Mutations in an antibody Fv modelled against ribosomal protein uL29c

The target was large ribosomal subunit protein uL29c from Bacillariophyta.

Target sequence: MSLPQFTDILSLSNVEISKAIIETETKLFNLRFKKATRQNLKSHEIKYAKRELAHLKTLLTLRLENAEQPE

Starting Fv, numbered sequentially along each chain: VH: QVQLVQSGAEVKKPGASVKVSCKASGYSVRKSQISWVRQAPGQGIEWMGWIISILDTTNYAQKVQGRVTMTTDRSTSTAYMDLRSLRSDDTAVYYCARQKVLGVDDDSGDSALDVWGQGTTVTVSS VL: DVVMTQSPLSLPVTLGQPASISCRSSQSLKYLSFPIGLNWFQQRPGQSPRRLIYKVSNRASGVPDRFSGSGSGTDFTLKISRVEAEDVGFYYCMQHVENPWTFGGGTKVEIK

A model of the two together, with the target as the first chain:
Amino acid sequence: MSLPQFTDILSLSNVEISKAIIETETKLFNLRFKKATRQNLKSHEIKYAKRELAHLKTLLTLRLENAEQPE
Amino acid sequence: QVQLVQSGAEVKKPGASVKVSCKASGYSVRKSQISWVRQAPGQGIEWMGWIISILDTTNYAQKVQGRVTMTTDRSTSTAYMDLRSLRSDDTAVYYCARQKVLGVDDDSGDSALDVWGQGTTVTVSS
Amino acid sequence: DVVMTQSPLSLPVTLGQPASISCRSSQSLKYLSFPIGLNWFQQRPGQSPRRLIYKVSNRASGVPDRFSGSGSGTDFTLKISRVEAEDVGFYYCMQHVENPWTFGGGTKVEIK
């Protein structure tokens, strides 16, 4: 599993980004639940999920801000 | 209608440099990822890299790393690909193509390489 | 790097008959639940490539419905239901799920 890159998500539509945010939040919740219940967890999985979520939110914000600014 | 118009054909000697331009109209280069690919005579398509103007970020193919620089000029809505230390195996048709970064429809599909330039022939010969 | 392997490399076809082009990736072309990483391009003789199919199975604007894409995971297919003379040229699959973006080696479609 490789470190998530910001450019991995550029092909997503805004609807797909919104769904991906929900999916990644669910993934992060499940990882935190595994940690809290002492299930097996690779140490980098939570860090990588946080990074994915940050990328998705940043891209959506950029796209929404650009829609409010004429070019 | 969205267009990418590239600069004209170039003939260069080994060791020289070439700078190919790619002017976007109908859609801003600022809102785009611009990818550069090339196609040597009788060969398939080789990815060279991309530039994302709004993020000021580039990614170059390993084979050309260190010899290529990709830039944009937002004021003219133009992307540039500068390839240095030319060799005969750099002879190819060079294409720019875009992907939208901004202004993507809420539920429409992917725009990766949805618009291509007409190509720029670069010939490197002694 | 994700390796994209196309077959066949050359595909002679009789006018009006179907054609099928295969593309295999060295890794799954999926992000989360989204099958988003596979495009098909056509390059007619002397022309720039144009996009035919995006996200595995969606036709780009202006592409005739005789073109269809399918597949999942690592195995993908482009089909032309009835080949026409204008379909001569090269066809490429491409992945853009991860950098570097990679193309298949191409398939030459020609009328026999």

All structures and binding outcomes below were computed, with no experimental measurements behind them.

1. Regarding the target, the heavy-chain L55F mutant was predicted to bind about as well as the baseline, initially the starting Fv. Leu55, in CDR-H2, lay against target Phe6. The larger ring kept that contact and reached target Leu62, while the heavy-chain Val104 backbone gained a hydrogen bond to target Asn14. These additions brought no evident advantage, and leucine was retained.

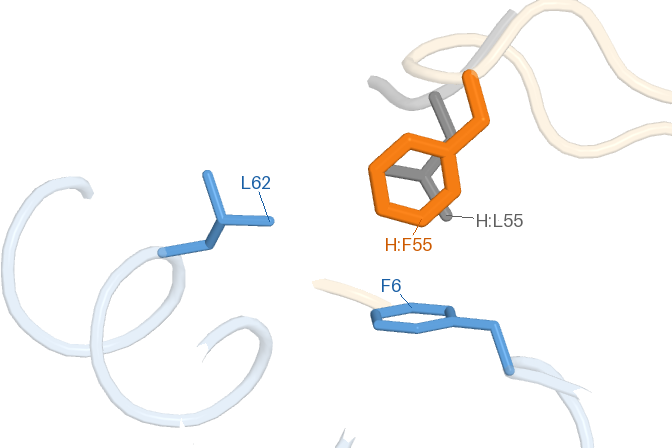
Heavy-chain L55F is shown with target Phe6 and Leu62, with the old side chain gray, the new one orange and target residues blue. Here and below, any dashes link polar atoms that lie close in one sampled model; some don't hold up in repeat predictions, and the text doesn't count them.

2. The mutant combining heavy-chain L102H and light-chain I36M was predicted to be strongly affinity-lowering. Heavy-chain Leu102, in CDR-H3, had packed against target Leu62, Arg63 and Asn66, and light-chain Ile36, in CDR-L1, against target Leu12. The mutant could not be placed reliably on the target and was dropped. Polar histidine or flexible methionine may have disturbed this packing, but their effects were not separated.

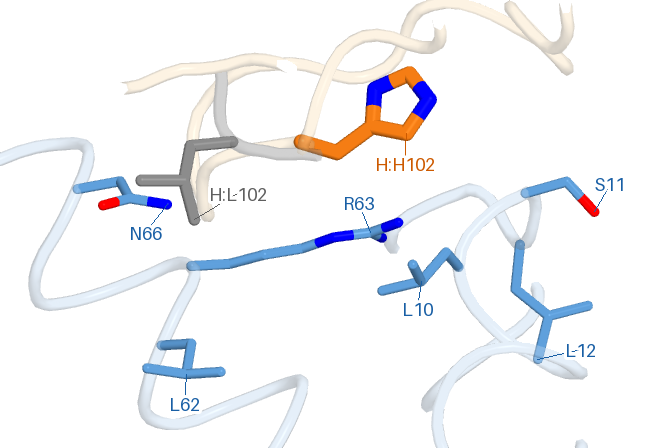
Heavy-chain L102H is shown with target residues including Leu62, Arg63 and Asn66.

3. By the model's reckoning, the light-chain N99A mutant bound about as well as the baseline. Asn99, in CDR-L3, had hydrogen-bonded to target Thr7, whereas alanine only grazed target Asp8. Light-chain Glu98 gained a hydrogen bond to target Ser2, so the lost bond was perhaps dispensable or compensated. The mutation was not kept.

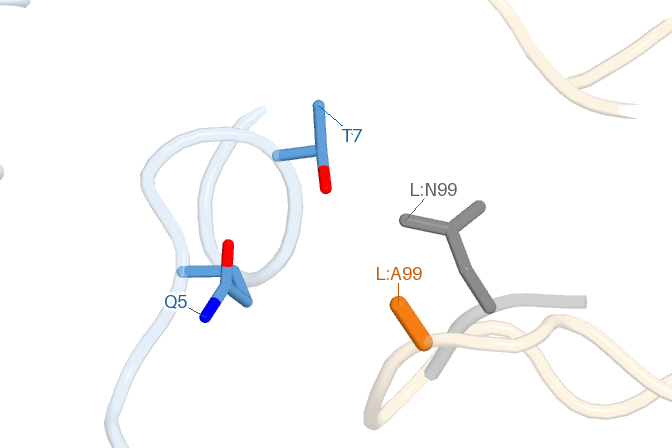
Light-chain N99A is shown with target Gln5 and Thr7.

4. The mutant carrying heavy-chain L55E and light-chain H96S was predicted to be about as good a binder as the baseline. Heavy-chain Glu55 still lay against target Phe6, presumably through its methylene groups. In light-chain CDR-L3, serine gave up the marginal contact of His96 with target Ser11, while light-chain Tyr31 gained packing and a hydrogen bond with target Glu52. Neither original side chain appeared essential in this background, and the baseline was unchanged.

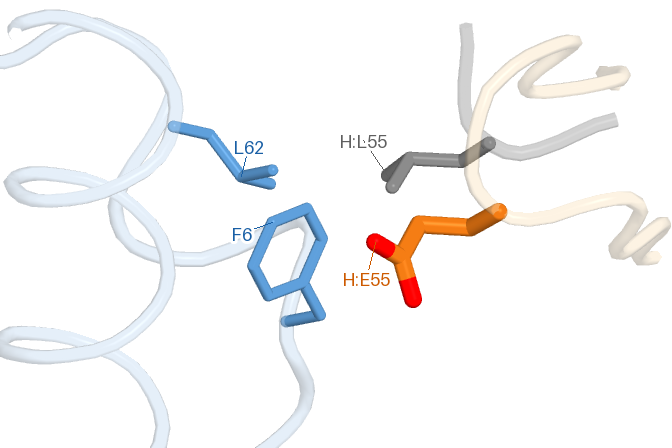
Heavy-chain L55E is shown with target Phe6 and Leu62.

5. The pairing of heavy-chain Q99R and light-chain V97L was computed to be affinity-enhancing. Heavy-chain Gln99, in CDR-H3, had packed against target Leu10 and hydrogen-bonded to its backbone. Arginine kept the packing but bonded to target Ser11, which also gained a hydrogen bond from heavy-chain Asp110 and packing from light-chain Ile36. Light-chain residue 97 only brushed target Asp8 before and after. Fuller engagement of target Ser11 plausibly explained the gain, although neither mutation was isolated here. Both entered the baseline.

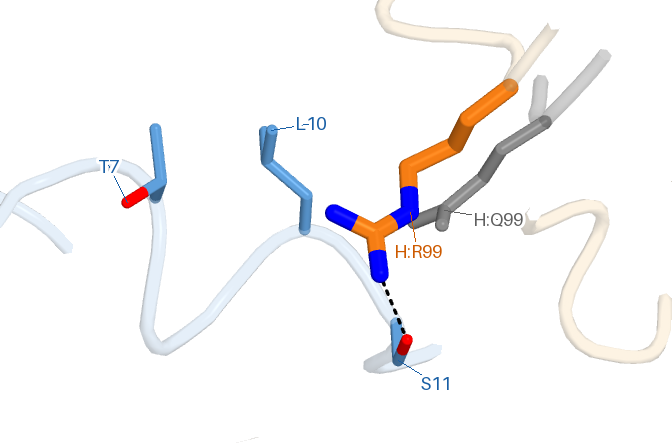
Heavy-chain Q99R is shown with target Thr7, Leu10 and Ser11.

6. As modelled, the mutant with heavy-chain L102F and D110N and light-chain Y31A was a weaker binder than the baseline. Heavy-chain Phe102 kept the partners of leucine, but Asn110 lost its predecessor's hold on target Ser11. In light-chain CDR-L1, alanine gave up the packing of Tyr31 against target Asp8, Ile9 and Leu12. Among other shifts, heavy-chain Lys31 lost a hydrogen bond to target Asn66. The missing ring and polar contacts were plausible causes, and the mutant was discarded.

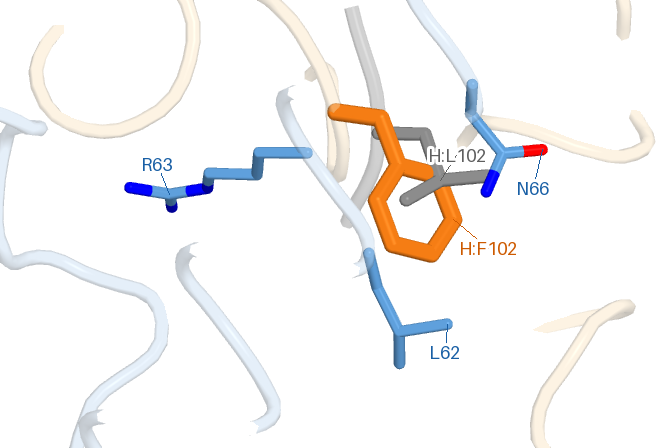
Heavy-chain L102F is shown with target Leu62, Arg63 and Asn66.

7. Against the target, the heavy-chain R30Y, V104T and D107Y mutant was predicted to be a better binder than the baseline. In CDR-H1, Tyr30 lost the salt bridge from Arg30 to target Glu71. In CDR-H3, Thr104 only skimmed target Asn14 and Arg63, where valine had packed against the latter. Tyr107, however, turned a marginal contact with target Val15 into packing and hydrogen-bonded through its backbone to target Ser13. It seemed the likeliest contributor, but was not tested alone. All three mutations were carried forward.

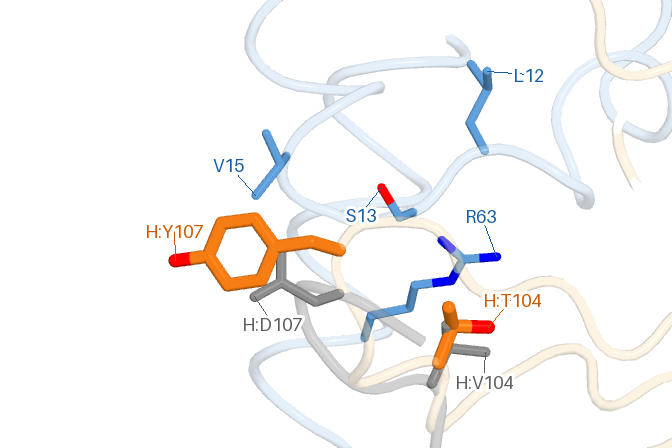
Heavy-chain V104T and D107Y are shown with target Leu12, Ser13, Val15 and Arg63.

8. The combination of heavy-chain L55F and Y107D with light-chain Y31F was predicted to be affinity-lowering. Heavy-chain Phe55 again reached target Leu62, and light-chain Phe31 preserved packing against target Ile9 and Leu12. Heavy-chain Asp107 lost the packing with target Val15, and the hydrogen bond to target Ser13 dwindled to a faint contact. This pointed to the reversion, without excluding a cost from the missing light-chain hydroxyl. The baseline stood.

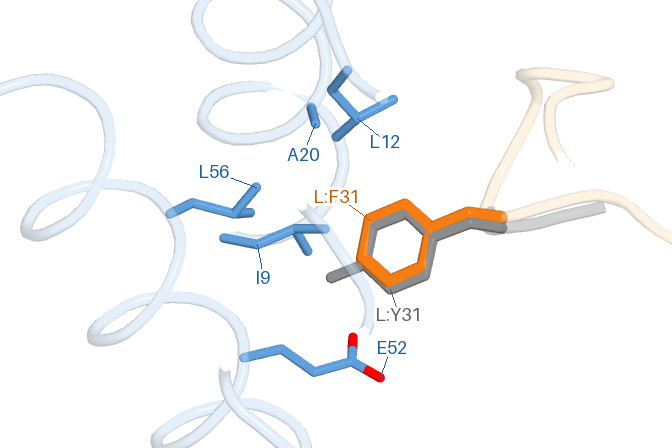
Light-chain Y31F is shown with target residues including Ile9, Leu12 and Glu52.

9. By the model's reckoning, the heavy-chain D110Y mutant was a stronger binder than the baseline. Asp110, in CDR-H3, had packed against and hydrogen-bonded to target Ser11. Tyrosine gave up the bond but spread across target Ser11, Ser13 and Arg63. In the same loop, the Gly103 backbone gained a hydrogen bond to target Asn66, and Asp105 packed against target Asn14 and bonded to its backbone. A broad aromatic side chain apparently suited this surface better than a short polar one, and the mutation joined the baseline.

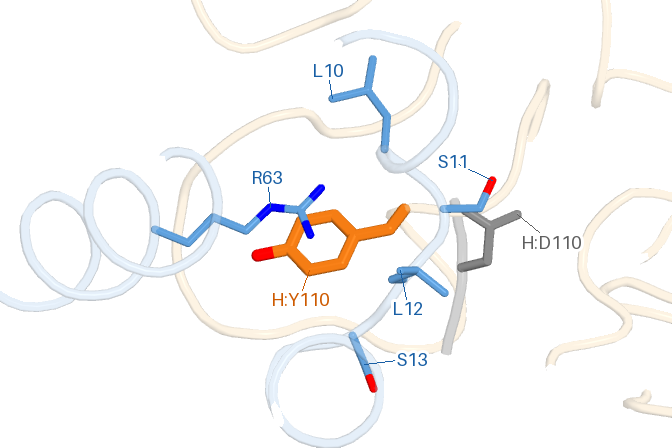
Heavy-chain D110Y is shown with target residues including Ser11, Ser13 and Arg63.

10. In this new background, the heavy-chain L55F mutant was predicted to be about as good a binder as the baseline. Phenylalanine once more added target Leu62 to the contact with target Phe6, and heavy-chain Tyr107 gained packing against target Ser13. Extra nonpolar contact at this site again seemed to matter little, and leucine stayed.

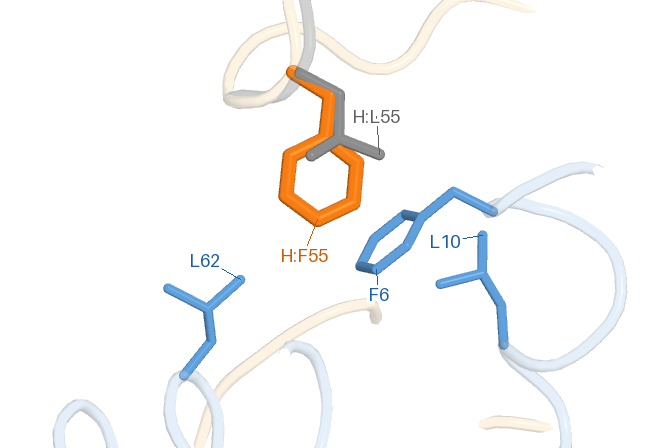
Heavy-chain L55F is shown with target Phe6, Leu10 and Leu62.

11. Heavy-chain R99S was computed to be affinity-lowering. Arg99 had hydrogen-bonded to target Ser11, whereas serine made no lasting contact. Despite some new packing elsewhere, the hydrogen bonds from heavy-chain Gly103 to target Asn66 and from light-chain Tyr31 to target Glu52 disappeared, as did the contact of light-chain Ile36 with target Ser11. Since glutamine and arginine had both reached the target, serine was probably too short. Arginine was retained.

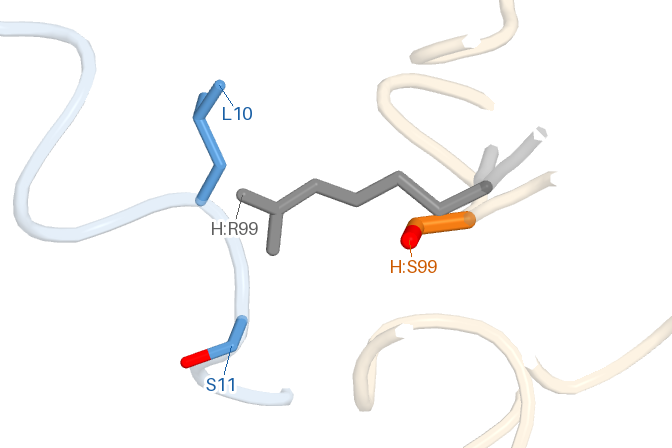
Heavy-chain R99S is shown with target Leu10 and Ser11.

12. As modelled, the light-chain K55F mutant was a far weaker binder than the baseline. Lys55, in CDR-L2, had formed a salt bridge with target Glu16, packed against target Ser11 and hydrogen-bonded to that residue's backbone. No dependable binding arrangement emerged for the mutant. Phenylalanine can supply neither the charge nor the hydrogen bond, which probably accounted for the loss, and lysine was kept.

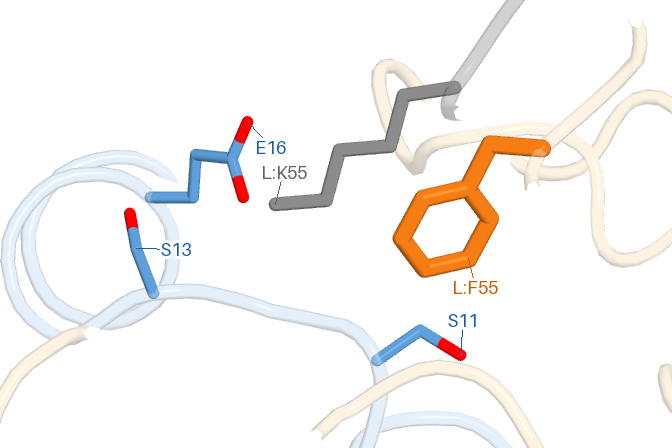
Light-chain K55F is shown with target Ser11, Ser13 and Glu16.

13. Regarding the target, the light-chain N99A mutant was predicted to bind about as well as the current baseline. By this stage Asn99 made only a glancing contact with target Thr7, and alanine made no persistent one. As in mutant 3, the amide appeared dispensable. The baseline was unchanged.

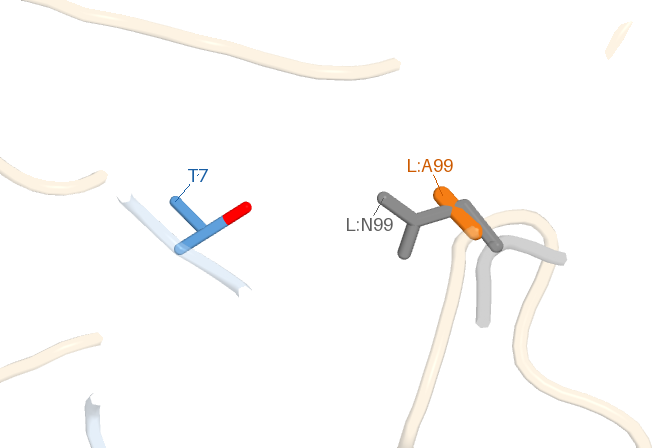
Light-chain N99A is shown with target Thr7.

14. The mutant with heavy-chain L55R and D105E and light-chain F34P was predicted to be strongly affinity-lowering. Heavy-chain Leu55 and Asp105 had contacted target Phe6 and Asn14, respectively. Light-chain Phe34, in CDR-L1, had covered target Leu12 and the helical face formed by Glu16, Lys19, Ala20 and Glu23. Proline would remove that aromatic surface and constrain the loop, but the modelled complex was too uncertain to show new contacts, and any of the mutations could have contributed. None was kept.

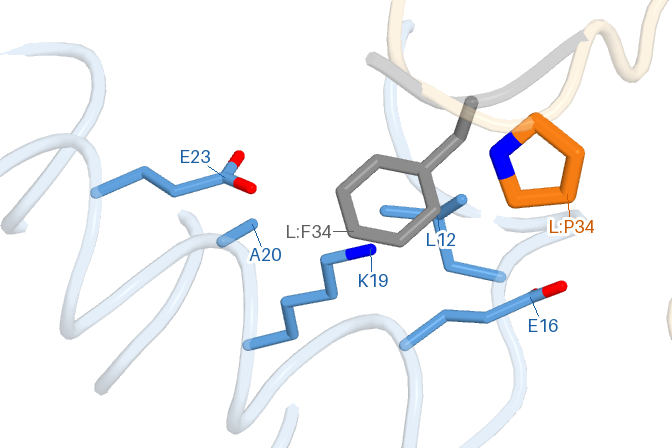
Light-chain F34P is shown with target Leu12, Glu16, Lys19, Ala20 and Glu23.

15. By the model's reckoning, the mutant with heavy-chain Y107D and light-chain H96T was a far weaker binder than the baseline. Heavy-chain Tyr107 had come to rest against target Glu16; aspartate instead lay against target Ser13, with its negative charge near that glutamate. Light-chain Thr96 lost the hydrogen bond that His96 now made to target Ser11. Light-chain Tyr31 also lost target Ile9, Leu12 and Glu52, while its neighbours Phe34 and Pro35 gained contacts. Charge repulsion and disturbed light-chain contacts may both have mattered, and the mutant was discarded.

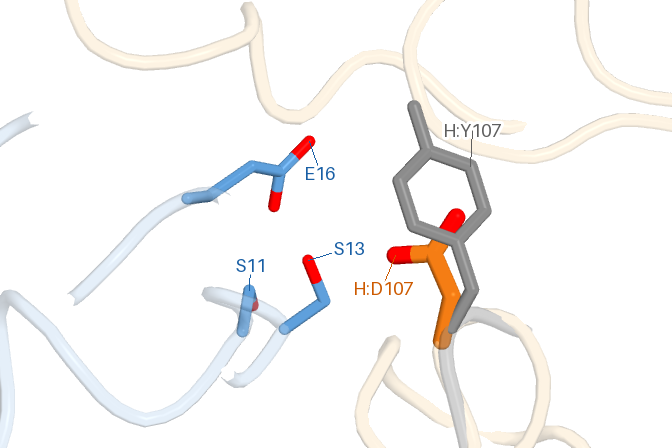
Heavy-chain Y107D is shown with target Ser11, Ser13 and Glu16.

16. The heavy-chain K31R mutant was predicted to be about as good a binder as the baseline. At this CDR-H1 position, arginine preserved lysine's packing and hydrogen bond with target Asn66 and added a bond to target Gln69. Heavy-chain Tyr27 gained contact with target Glu71, but heavy-chain Gly103 lost its bond to target Asn66. These changes may have offset one another, and lysine remained.

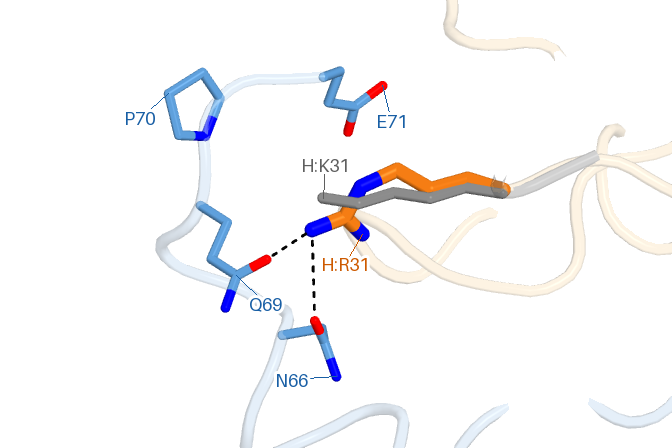
Heavy-chain K31R is shown with target Asn66, Gln69, Pro70 and Glu71.

17. The combination of heavy-chain L55T with light-chain F34K and H96K was computed to be strongly affinity-lowering. The replaced residues had contacted target Phe6, the helical face around target Ala20, and target Ser11, respectively. No trustworthy placement was obtained for the mutant, which was dropped. As in mutant 14, loss of the light-chain Phe34 ring was a plausible cause, but was not isolated.

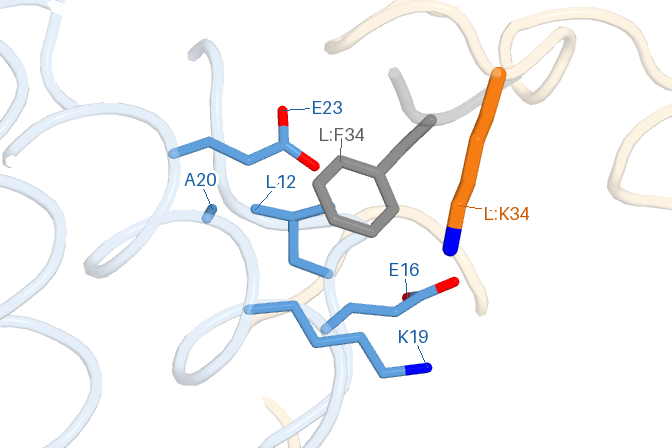
Light-chain F34K is overlaid on the baseline pose with target Leu12, Glu16, Lys19, Ala20 and Glu23.

The best design overall was mutant 9, carrying heavy-chain R30Y, Q99R, V104T, D107Y and D110Y and light-chain V97L. It was predicted to bind far better than the starting Fv, and its interface was modelled with confidence.

Final Fv: VH: QVQLVQSGAEVKKPGASVKVSCKASGYSVYKSQISWVRQAPGQGIEWMGWIISILDTTNYAQKVQGRVTMTTDRSTSTAYMDLRSLRSDDTAVYYCARRKVLGTDDYSGYSALDVWGQGTTVTVSS VL: DVVMTQSPLSLPVTLGQPASISCRSSQSLKYLSFPIGLNWFQQRPGQSPRRLIYKVSNRASGVPDRFSGSGSGTDFTLKISRVEAEDVGFYYCMQHLENPWTFGGGTKVEIK

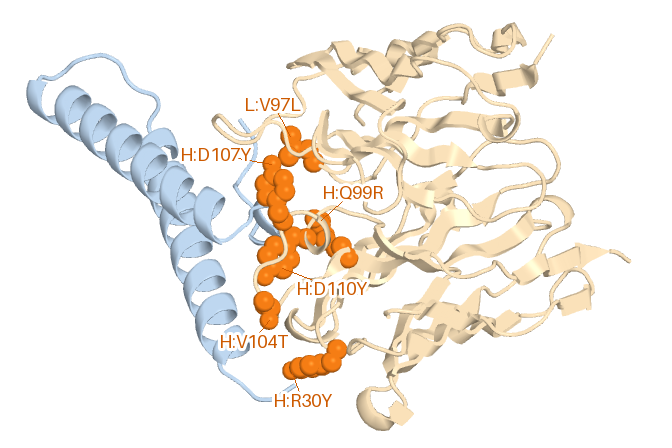
The final complex is shown with the target pale blue, the Fv pale orange and side chains that differ from the start as orange spheres.

The predictions favored a binder that surrounded the target loop from Ser11 to Ser13 and held the adjacent helices. Single mutations gave the clearest support for three choices: a long hydrogen-bond donor, arginine, at heavy-chain 99 for target Ser11; an aromatic tyrosine at heavy-chain 110 across target Ser11, Ser13 and Arg63; and a positively charged lysine at light-chain 55 opposite target Glu16. Combined mutations suggested, less directly, keeping aromatic rings at heavy-chain 107 near target Val15 and Glu16, and at light-chain 31 and 34 around target Leu12. They were also consistent with retaining aliphatic side chains at heavy-chain 102, against the target's last helix, and light-chain 36, against its Ser11 and Leu12.

The predictions disfavored shortening heavy-chain Arg99, replacing light-chain Lys55 with a nonpolar ring and, with less certainty, placing an acid beside target Glu16 or removing the CDR-L1 aromatics. Phenylalanine at heavy-chain 55, arginine at heavy-chain 31 and alanine at light-chain 99 were tolerated but offered no predicted gain.